Engineer: The target is a SiaC family regulatory phosphoprotein domain-containing protein from Persicobacter.

Target sequence: MRFVGRSIPEDARAFFTKVTDWLKEYLENPAPTTRVIFQLEYMNTSSSKCFVDMLKMLEVVHQDATDVTLVWYYDEEDEDMEDTGEDFKNMFEFPVELRGVDDLLQRPFDL

Starting nanobody, numbered sequentially along the chain: DVQLVESGGGLVQPGGSLRLSCAASESTFSKHLMAWYRQGPGEQRELVAVIGSKGKTSYADSVKGRFTISRDNAKNMVYLLMSNLRPEDTAVYYCNRGGAEPWGQGTQVTVSS

A model of the two together, with the target as the first chain:
């Protein structure tokens, strides 16, 4: 699962409804591991809330249906996005890997 | 047969307790995660608690330590035990299988002195 680009669409609810519908189908026959790749330049408060709610759903299936990992790519000079990633690392039971980079939007990572 | 029926809401004083119940059909319950959401006046629906098929739970920060989600797989029931209720907990409460259609009618919880 990958979130790549500059930001989540302005209607975060409509976007995350589609993500949740996909997750419902995916979790019927999931891979042994599920990697969530976050590679966004920015995420507003509404999108952050929806993203956290999605992660809470993954947390309750972690080490049950699938082993979850979040990989959080952020601009190495963006202290706000780094702090957000650290908060998630402390908030969730699944591993959160923080990766500061200088070429955030140049290419997708972890292909 | 795709029904979610919430019950157990009511009027309660601050500091009080309520136990919400959710009756689900076989198609809306079981091996998927189940959750409680709430929507206050003029607010967007927000996640309150989620529980996995094997009983692992996660809670919104605003309710941690006060609310307990549980499930009874044999009866297709989900519960929300709410303790130490506050006025800001006033909302319509919904159970759901991960934020997707269908939604039930909800049950009103009002916390007022």
């Amino acid at each position: 699962m990958r979130f790549v680009g500059r930001s989540i669409p302005e209607d975060a609810r409509a976007f995350f409804t589609k993500v949740t519908d996909w997750l419902k189908e995916y979790l019927e026959n999931p891979a042994p591991t599920t990697r969530v790749i976050f590679q966004l330049e920015y995420m507003n408060t509404s999108s952050s809330k929806c993203f956290v709610d999605m992660l809470k759903m993954l947390e309750v299936v972690h080490q049950d249906a699938t082993d979850v990992t979040l990989v959080w790519y952020y601009d190495e000079e963006d202290e706000d996005m780094e702090d957000t990633g650290e908060d998630f690392k402390n908030m969730f039971e699944f591993p959160v890997e923080l990766r500061g980079v200088d070429d955030l939007l140049q290419r997708p990572f972890d292909l | 047969d795709v029904q979610l029926v919430e019950s157990g809401g009511g009027l309660v004083q601050p500091g009080g307790s309520l136990r919400l119940s959710c009756a689900a059909s076989e198609s809306t319950f079981s091996k998927h995660l189940m959750a409680w959401y709430r929507q206050g006046p003029g607010e967007q629906r927000e996640l309150v608690a989620v529980i996995g098929s094997k009983g692992k739970t996660s809670y919104a920060d605003s309710v941690k330590g006060r609310f307990t989600i549980s499930r009874d797989n044999a009866k297709n029931m989900v519960y929300l035990l709410m303790s130490n209720l506050r006025p800001e907990d006033t909302a319509v409460y919904y159970c759901n299988r991960g934020g997707a259609e269908p939604w039930g009618q909800g049950t009103q919880v009002t916390v007022s002195s």

Analyst: Every structure here, and every gain, loss or neutral effect, is a computational estimate rather than a measurement.

Engineer: The binder's K56, in CDR2, packs against target E59 and V60, hydrogen-bonds to the backbone of E59 and H62, and forms a salt bridge with E93. Is the K56N variant a weaker or stronger partner?

Analyst: Weaker, the prediction says, and no reliable pose emerges. Asparagine is short and neutral, so it probably cannot replace lysine's bridge to E93.

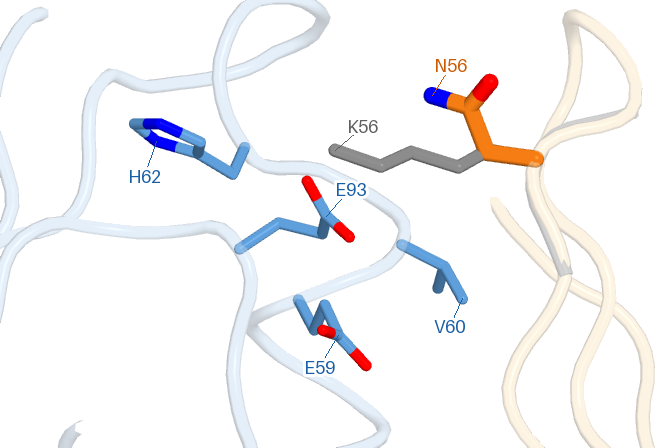
K56N beside target E59, V60, H62 and E93, with the old side chain gray, the new one orange and the target's residues blue. These views use one predicted model apiece and draw its polar contacts as dashes; a bond that most other predictions lack is treated as absent in the text.

Engineer: Binder L33, in CDR1, rests on target M57 and V60, while I51 and G52 in CDR2 graze V60. Is L33V with I51V and G52Q an upgrade?

Analyst: No, it's a large predicted downgrade, with no dependable placement. Glutamine may crowd the space that glycine leaves beside V60, but three simultaneous swaps obscure the cause.

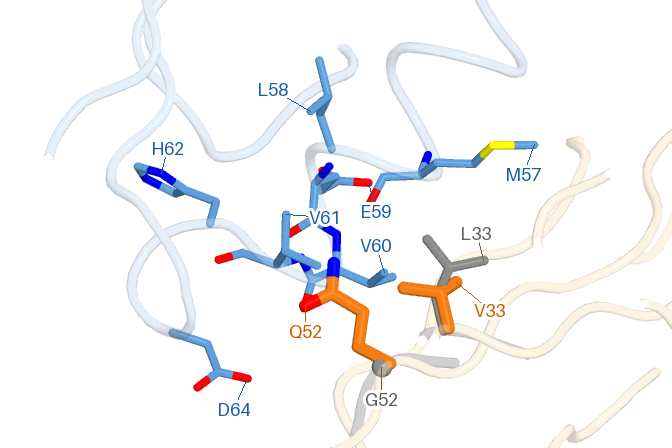
L33V and G52Q overlaid on the earlier pose, near target M57 to H62 and D64.

Engineer: Take K56L, Y59S and A100S together. Besides the lysine's contacts, binder Y59 bonds through its backbone to the target's K56, and A100 in CDR3 brushes target D21. What happens to the bound state?

Analyst: It is destabilised in the model, and the pose becomes uncertain. Leucine cannot form the E93 salt bridge, though the other swaps may contribute.

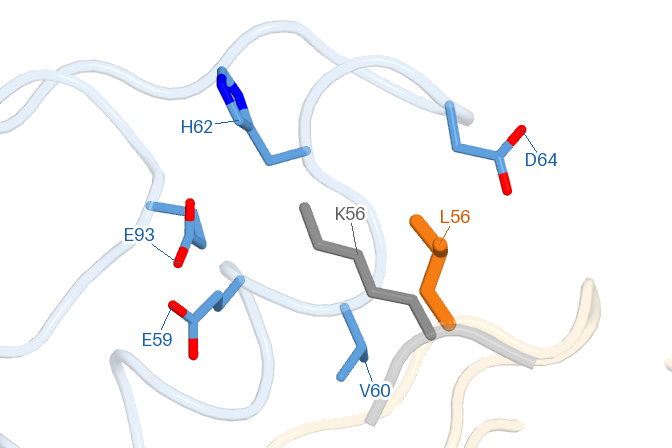
K56L with target E59, V60, H62, D64 and E93.

Engineer: If L33V went in alone, shortening the side chain against target M57 and V60, would the complex be more or less stable?

Analyst: More stable, by prediction, so this becomes the incumbent. Valine keeps V60 and trades M57 for target L27, perhaps fitting that hydrophobic patch well enough to offset the bonds that binder S53 and K54 lose to target D64. It also points suspicion for the earlier triple's loss toward I51V or G52Q.

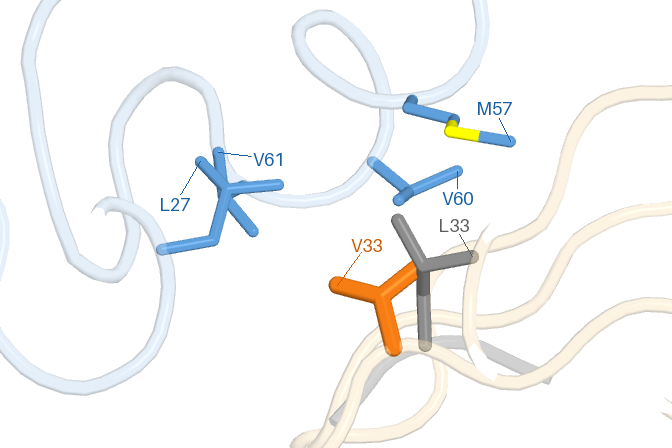
L33V among target L27, M57, V60 and V61.

Engineer: Binder G98, in CDR3, only skims target T20 and M57. Does G98P improve affinity?

Analyst: Yes, predicted affinity improves, and the incumbent now carries V33 and P98. Proline packs against M57 and may stiffen the loop. Binder R97 gains a hydrogen bond to target K24's backbone and contact with E28, and binder K54 regains its D64 bridge. The binder's K56 bond to E59 and A100 contact with K24 drop away.

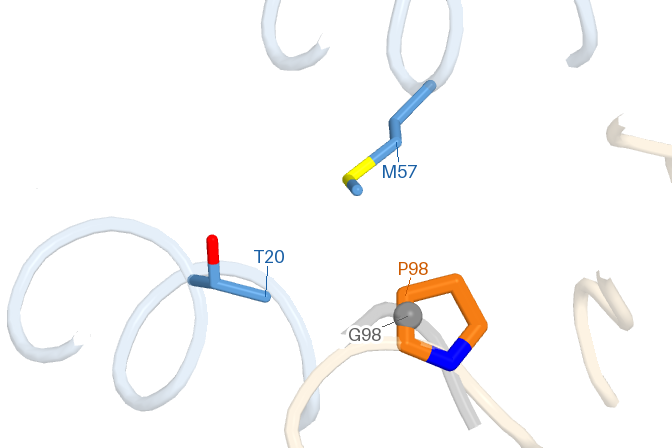
G98P next to target T20 and M57.

Engineer: Binder V33 sits on target L27 and V60, binder K56 holds V60, H62 and E93, and G99 lies lightly against T20, D21 and K24. What do V33E, K56R and G99A together do to affinity?

Analyst: They lower it sharply in the prediction, leaving no trustworthy pose. Placing glutamate's charge against a hydrophobic patch is a plausible cause, but this variant cannot judge arginine or alanine separately.

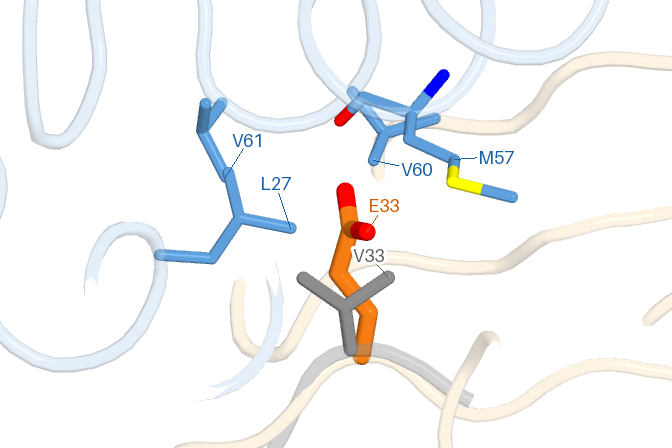
V33E overlaid on the earlier pose, with target L27, M57, V60 and V61.

Engineer: Binder S58, in CDR2, leans on the target's K56 and hydrogen-bonds to E59. Is S58G a weaker or stronger partner?

Analyst: Weaker, as modelled. Glycine has no hydroxyl for E59 and merely grazes V60. Binder L47 and V50 pick up target M57, but R97 lets go of K24 and Q44 of R13. The serine seems to help set the binder's position.

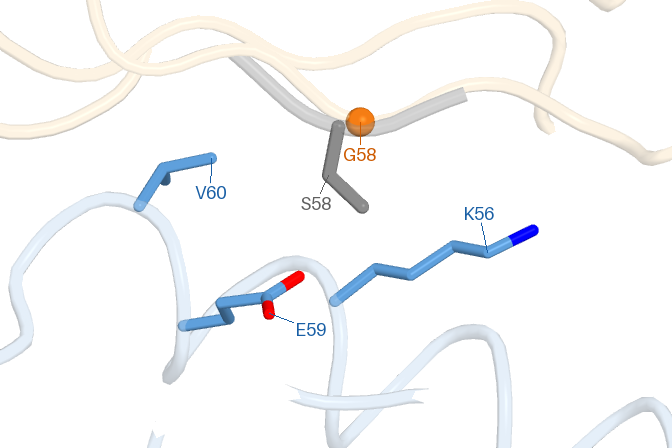
S58G near target K56, E59 and V60.

Engineer: Binder I51 brushes target V60, K54 in CDR2 packs and pairs with D64, and A100 skims K24. Is I51L with K54G and A100W an upgrade over the incumbent?

Analyst: No, a computed downgrade. Leucine and tryptophan still hardly engage, while glycine offers D64 a backbone hydrogen bond in place of the salt bridge. Like charges also approach: binder K64 nears target K56, and binder E101 nears target D21. Repulsion may contribute, but no single swap can be blamed.

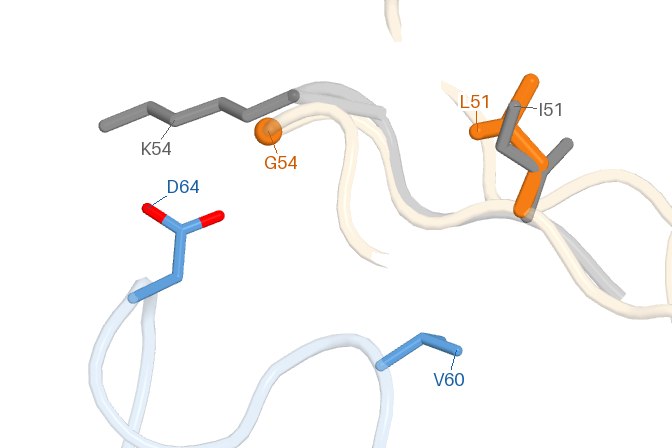
K54G and I51L with target V60 and D64.

Engineer: Binder S53, in CDR2, now has only slight contact with target D64. How does S53A affect the bound state?

Analyst: It is essentially unaltered in the prediction, so the incumbent stays. Alanine makes no lasting contact, and binder V33 slips off target L27. The hydroxyl appears dispensable here.

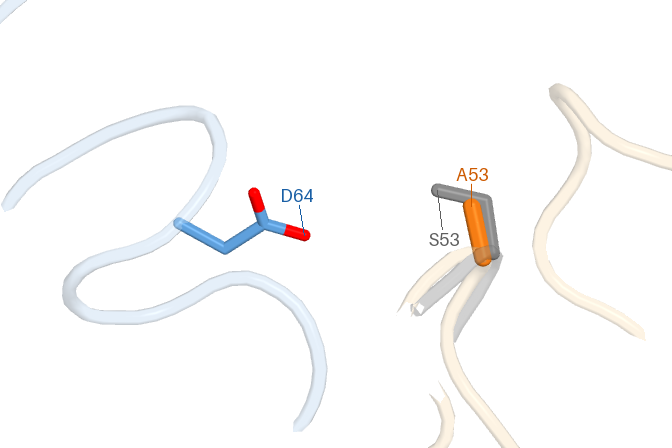
S53A beside target D64.

Engineer: Binder I51 and T57 lie at the edge of target V60, and binder K56 grips V60, H62 and E93. With I51V, K56W and T57V, would the complex be more or less stable?

Analyst: Much less stable, the model suggests, with no convincing pose. Tryptophan puts a bulky neutral ring where a slender cation reached E93. That is a likely cause, though it is not isolated.

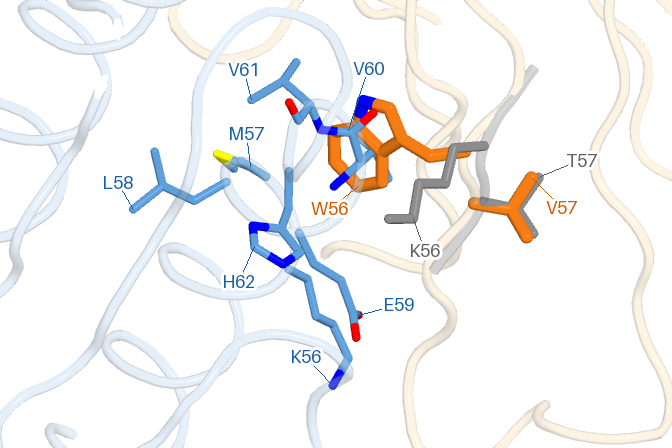
K56W and T57V overlaid on the earlier pose, along target K56 to H62.

Engineer: K56E reverses the binder's charge at that same spot by V60, H62 and E93. Does affinity improve?

Analyst: No, predicted affinity drops steeply, and the binder finds no reliable placement. Glutamate would face the acidic E93 and E59, presumably turning attraction into repulsion.

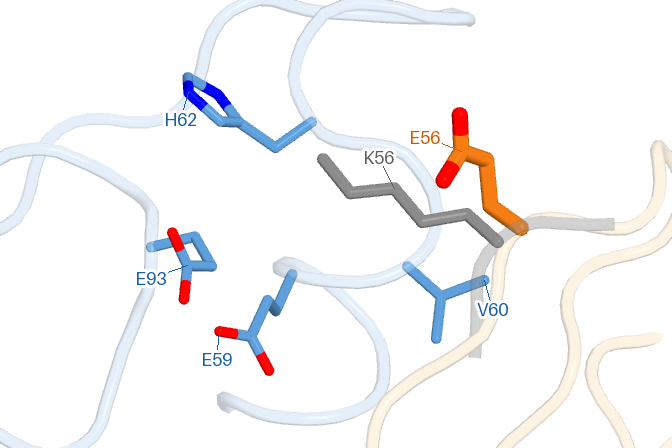
K56E with target E59, V60, H62 and E93.

Engineer: Binder G52 only just reaches target V60. What does G52F do to affinity?

Analyst: It lowers the computed affinity greatly, and the pose is unresolved. Considering the glutamine variant too, I infer that there is little room here, or that CDR2 needs glycine's backbone freedom. A light contact need not mean space to fill.

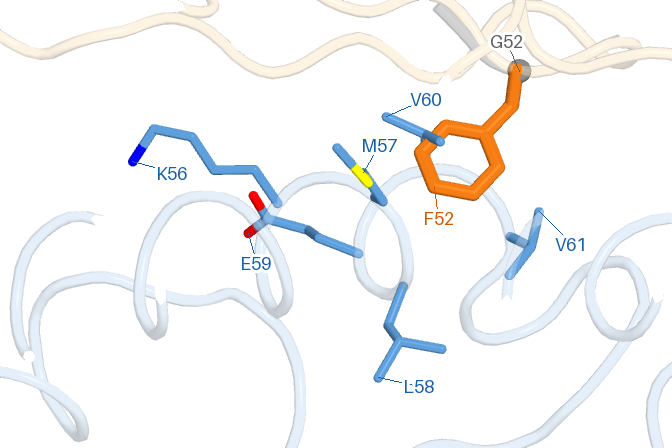
G52F overlaid on the earlier pose, against target K56 to V61.

Engineer: K56T puts a small polar residue in place of the binder lysine spanning target V60, H62 and E93. Weaker or stronger?

Analyst: Weaker, by the estimate. Threonine keeps the V60 packing but loses the H62 hydrogen bond and E93 bridge, suggesting that packing alone is insufficient. Binder S53 gains a bond to target D64, but R97 releases K24 and E28.

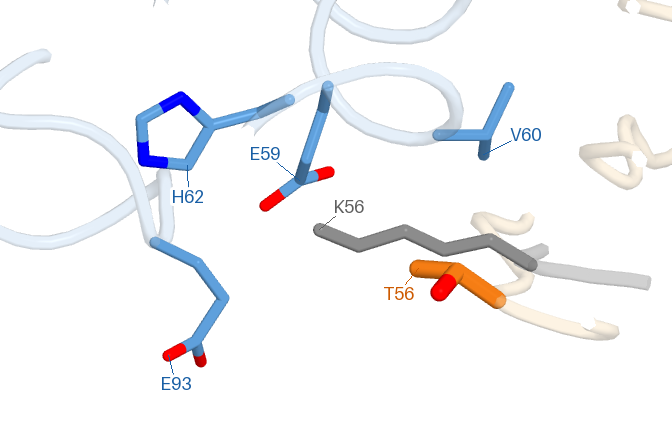
K56T near target E59, V60, H62 and E93.

Engineer: Binder P98 rests against target M57. Is P98W an upgrade?

Analyst: No, it's predicted to be a major downgrade, even though tryptophan reaches target T20, L23 and L27 as well as M57. Binder V33 loses L27, and R97 loses K24. The large ring may displace its neighbours, and proline's constraint on the loop is gone.

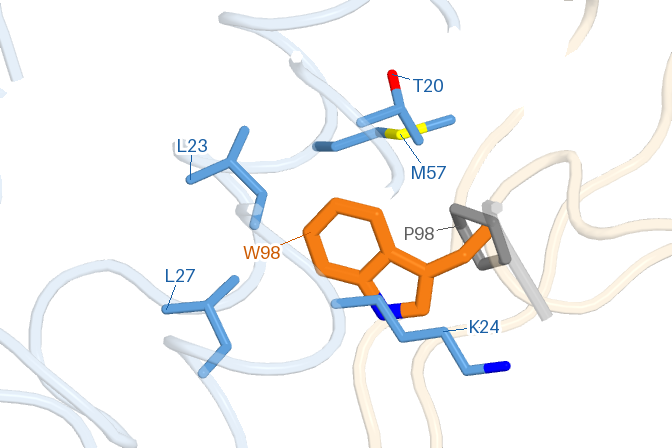
P98W among target T20, L23, K24, L27 and M57.

Engineer: How does K56L alone affect the bound state, replacing the binder lysine that meets target V60, H62 and E93?

Analyst: The modelled complex is strongly destabilised, without a credible pose. Leucine could in principle pack on V60, but its side chain offers neither a charge nor a hydrogen-bond donor. Lysine's charged tip seems to be what matters.

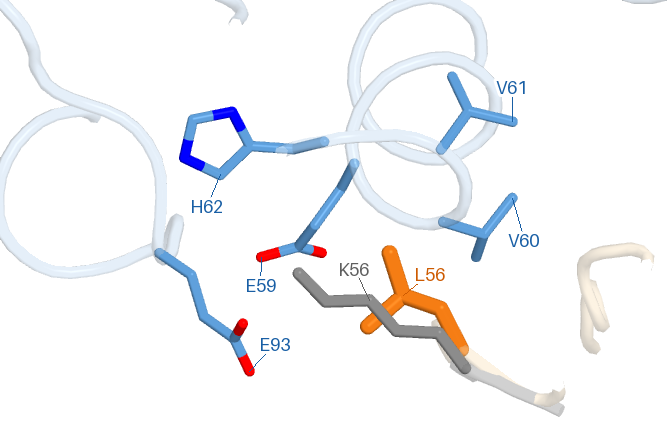
K56L overlaid on the earlier pose, with target E59 to H62 and E93.

Engineer: Binder V33 contacts target L27 and V60, S53 grazes D64, and K54 forms a salt bridge with it. With V33L, S53A and K54A, would the complex be more or less stable?

Analyst: More stable, as computed, making this the incumbent. The restored leucine covers M57 and V60, and both alanines just brush D64. Binder A100 gains packing on target K24, while R97 loses packing on E28. The D64 bridge appears expendable, and leucine may suit the patch better with P98 present. The contacts don't settle which swap helps, although S53A alone was neutral.

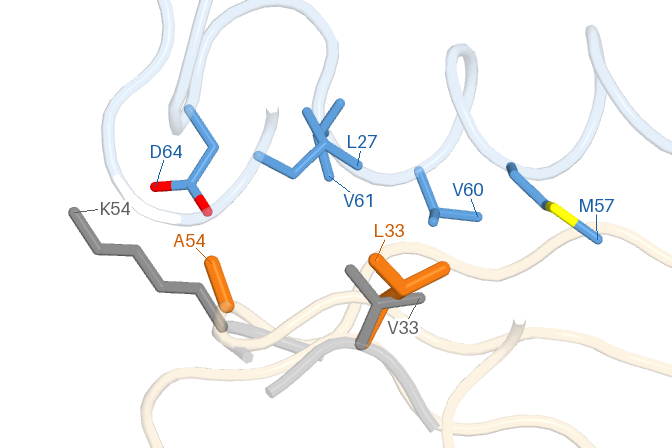
V33L and K54A with target L27, M57, V60, V61 and D64.

Engineer: P98G removes the binder's proline from target M57 in this new setting. Does affinity improve?

Analyst: No, it is predicted to fall sharply. Glycine scarcely meets T20 and M57. Binder R97 loses its hydrogen bond to target K24 and Q44 its bond to R13, which new bonds from binder K56 to E59 and E101 to K24 apparently cannot offset. This supports proline's role in packing and shaping CDR3.

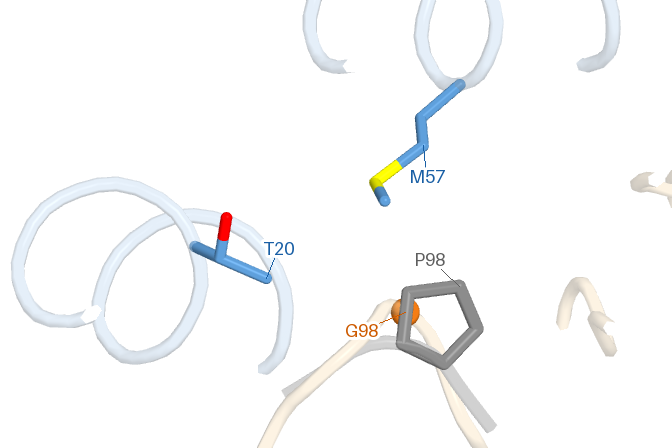
P98G beside target T20 and M57.

Engineer: Which design comes out best overall?

Analyst: The incumbent, which differs from the start by S53A, K54A and G98P, with L33 restored. It is predicted to bind far better than the starting nanobody, and its modelled interface is confident.

Final sequence: DVQLVESGGGLVQPGGSLRLSCAASESTFSKHLMAWYRQGPGEQRELVAVIGAAGKTSYADSVKGRFTISRDNAKNMVYLLMSNLRPEDTAVYYCNRPGAEPWGQGTQVTVSS

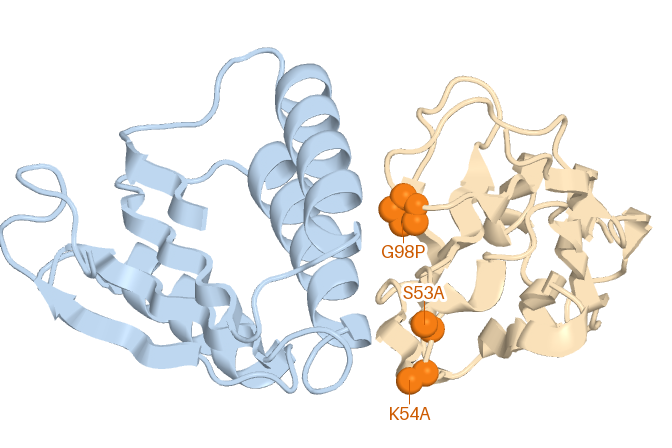
The whole final complex, with the target pale blue, the binder pale orange and the side chains that differ from the start as orange spheres.

Engineer: So what does this target want from a binder?

Analyst: The predictions favor hydrophobic cover for the helical patch around target M57 and V60: leucine or valine at binder position 33, V50 alongside, and compact, rigid proline at 98. They favor lysine at binder 56 to reach target E93 and the H62 backbone, and serine at 58 to bond with E59.

Around that core, the model has binder R97 engaging target K24 and E28, A100 against K24, and Y59 bonding to target K56. Framework residues Q44 and L47 meet target R13 and D53, though neither is varied. Alanines suffice at binder 53 and 54, so pairing with target D64 looks optional.

The predictions disfavor neutral or acidic replacements at binder 56, bulk at 52, glycine at 58, and either glycine or tryptophan at 98. A negative charge at 33 is also suspect, though it appears only alongside other swaps.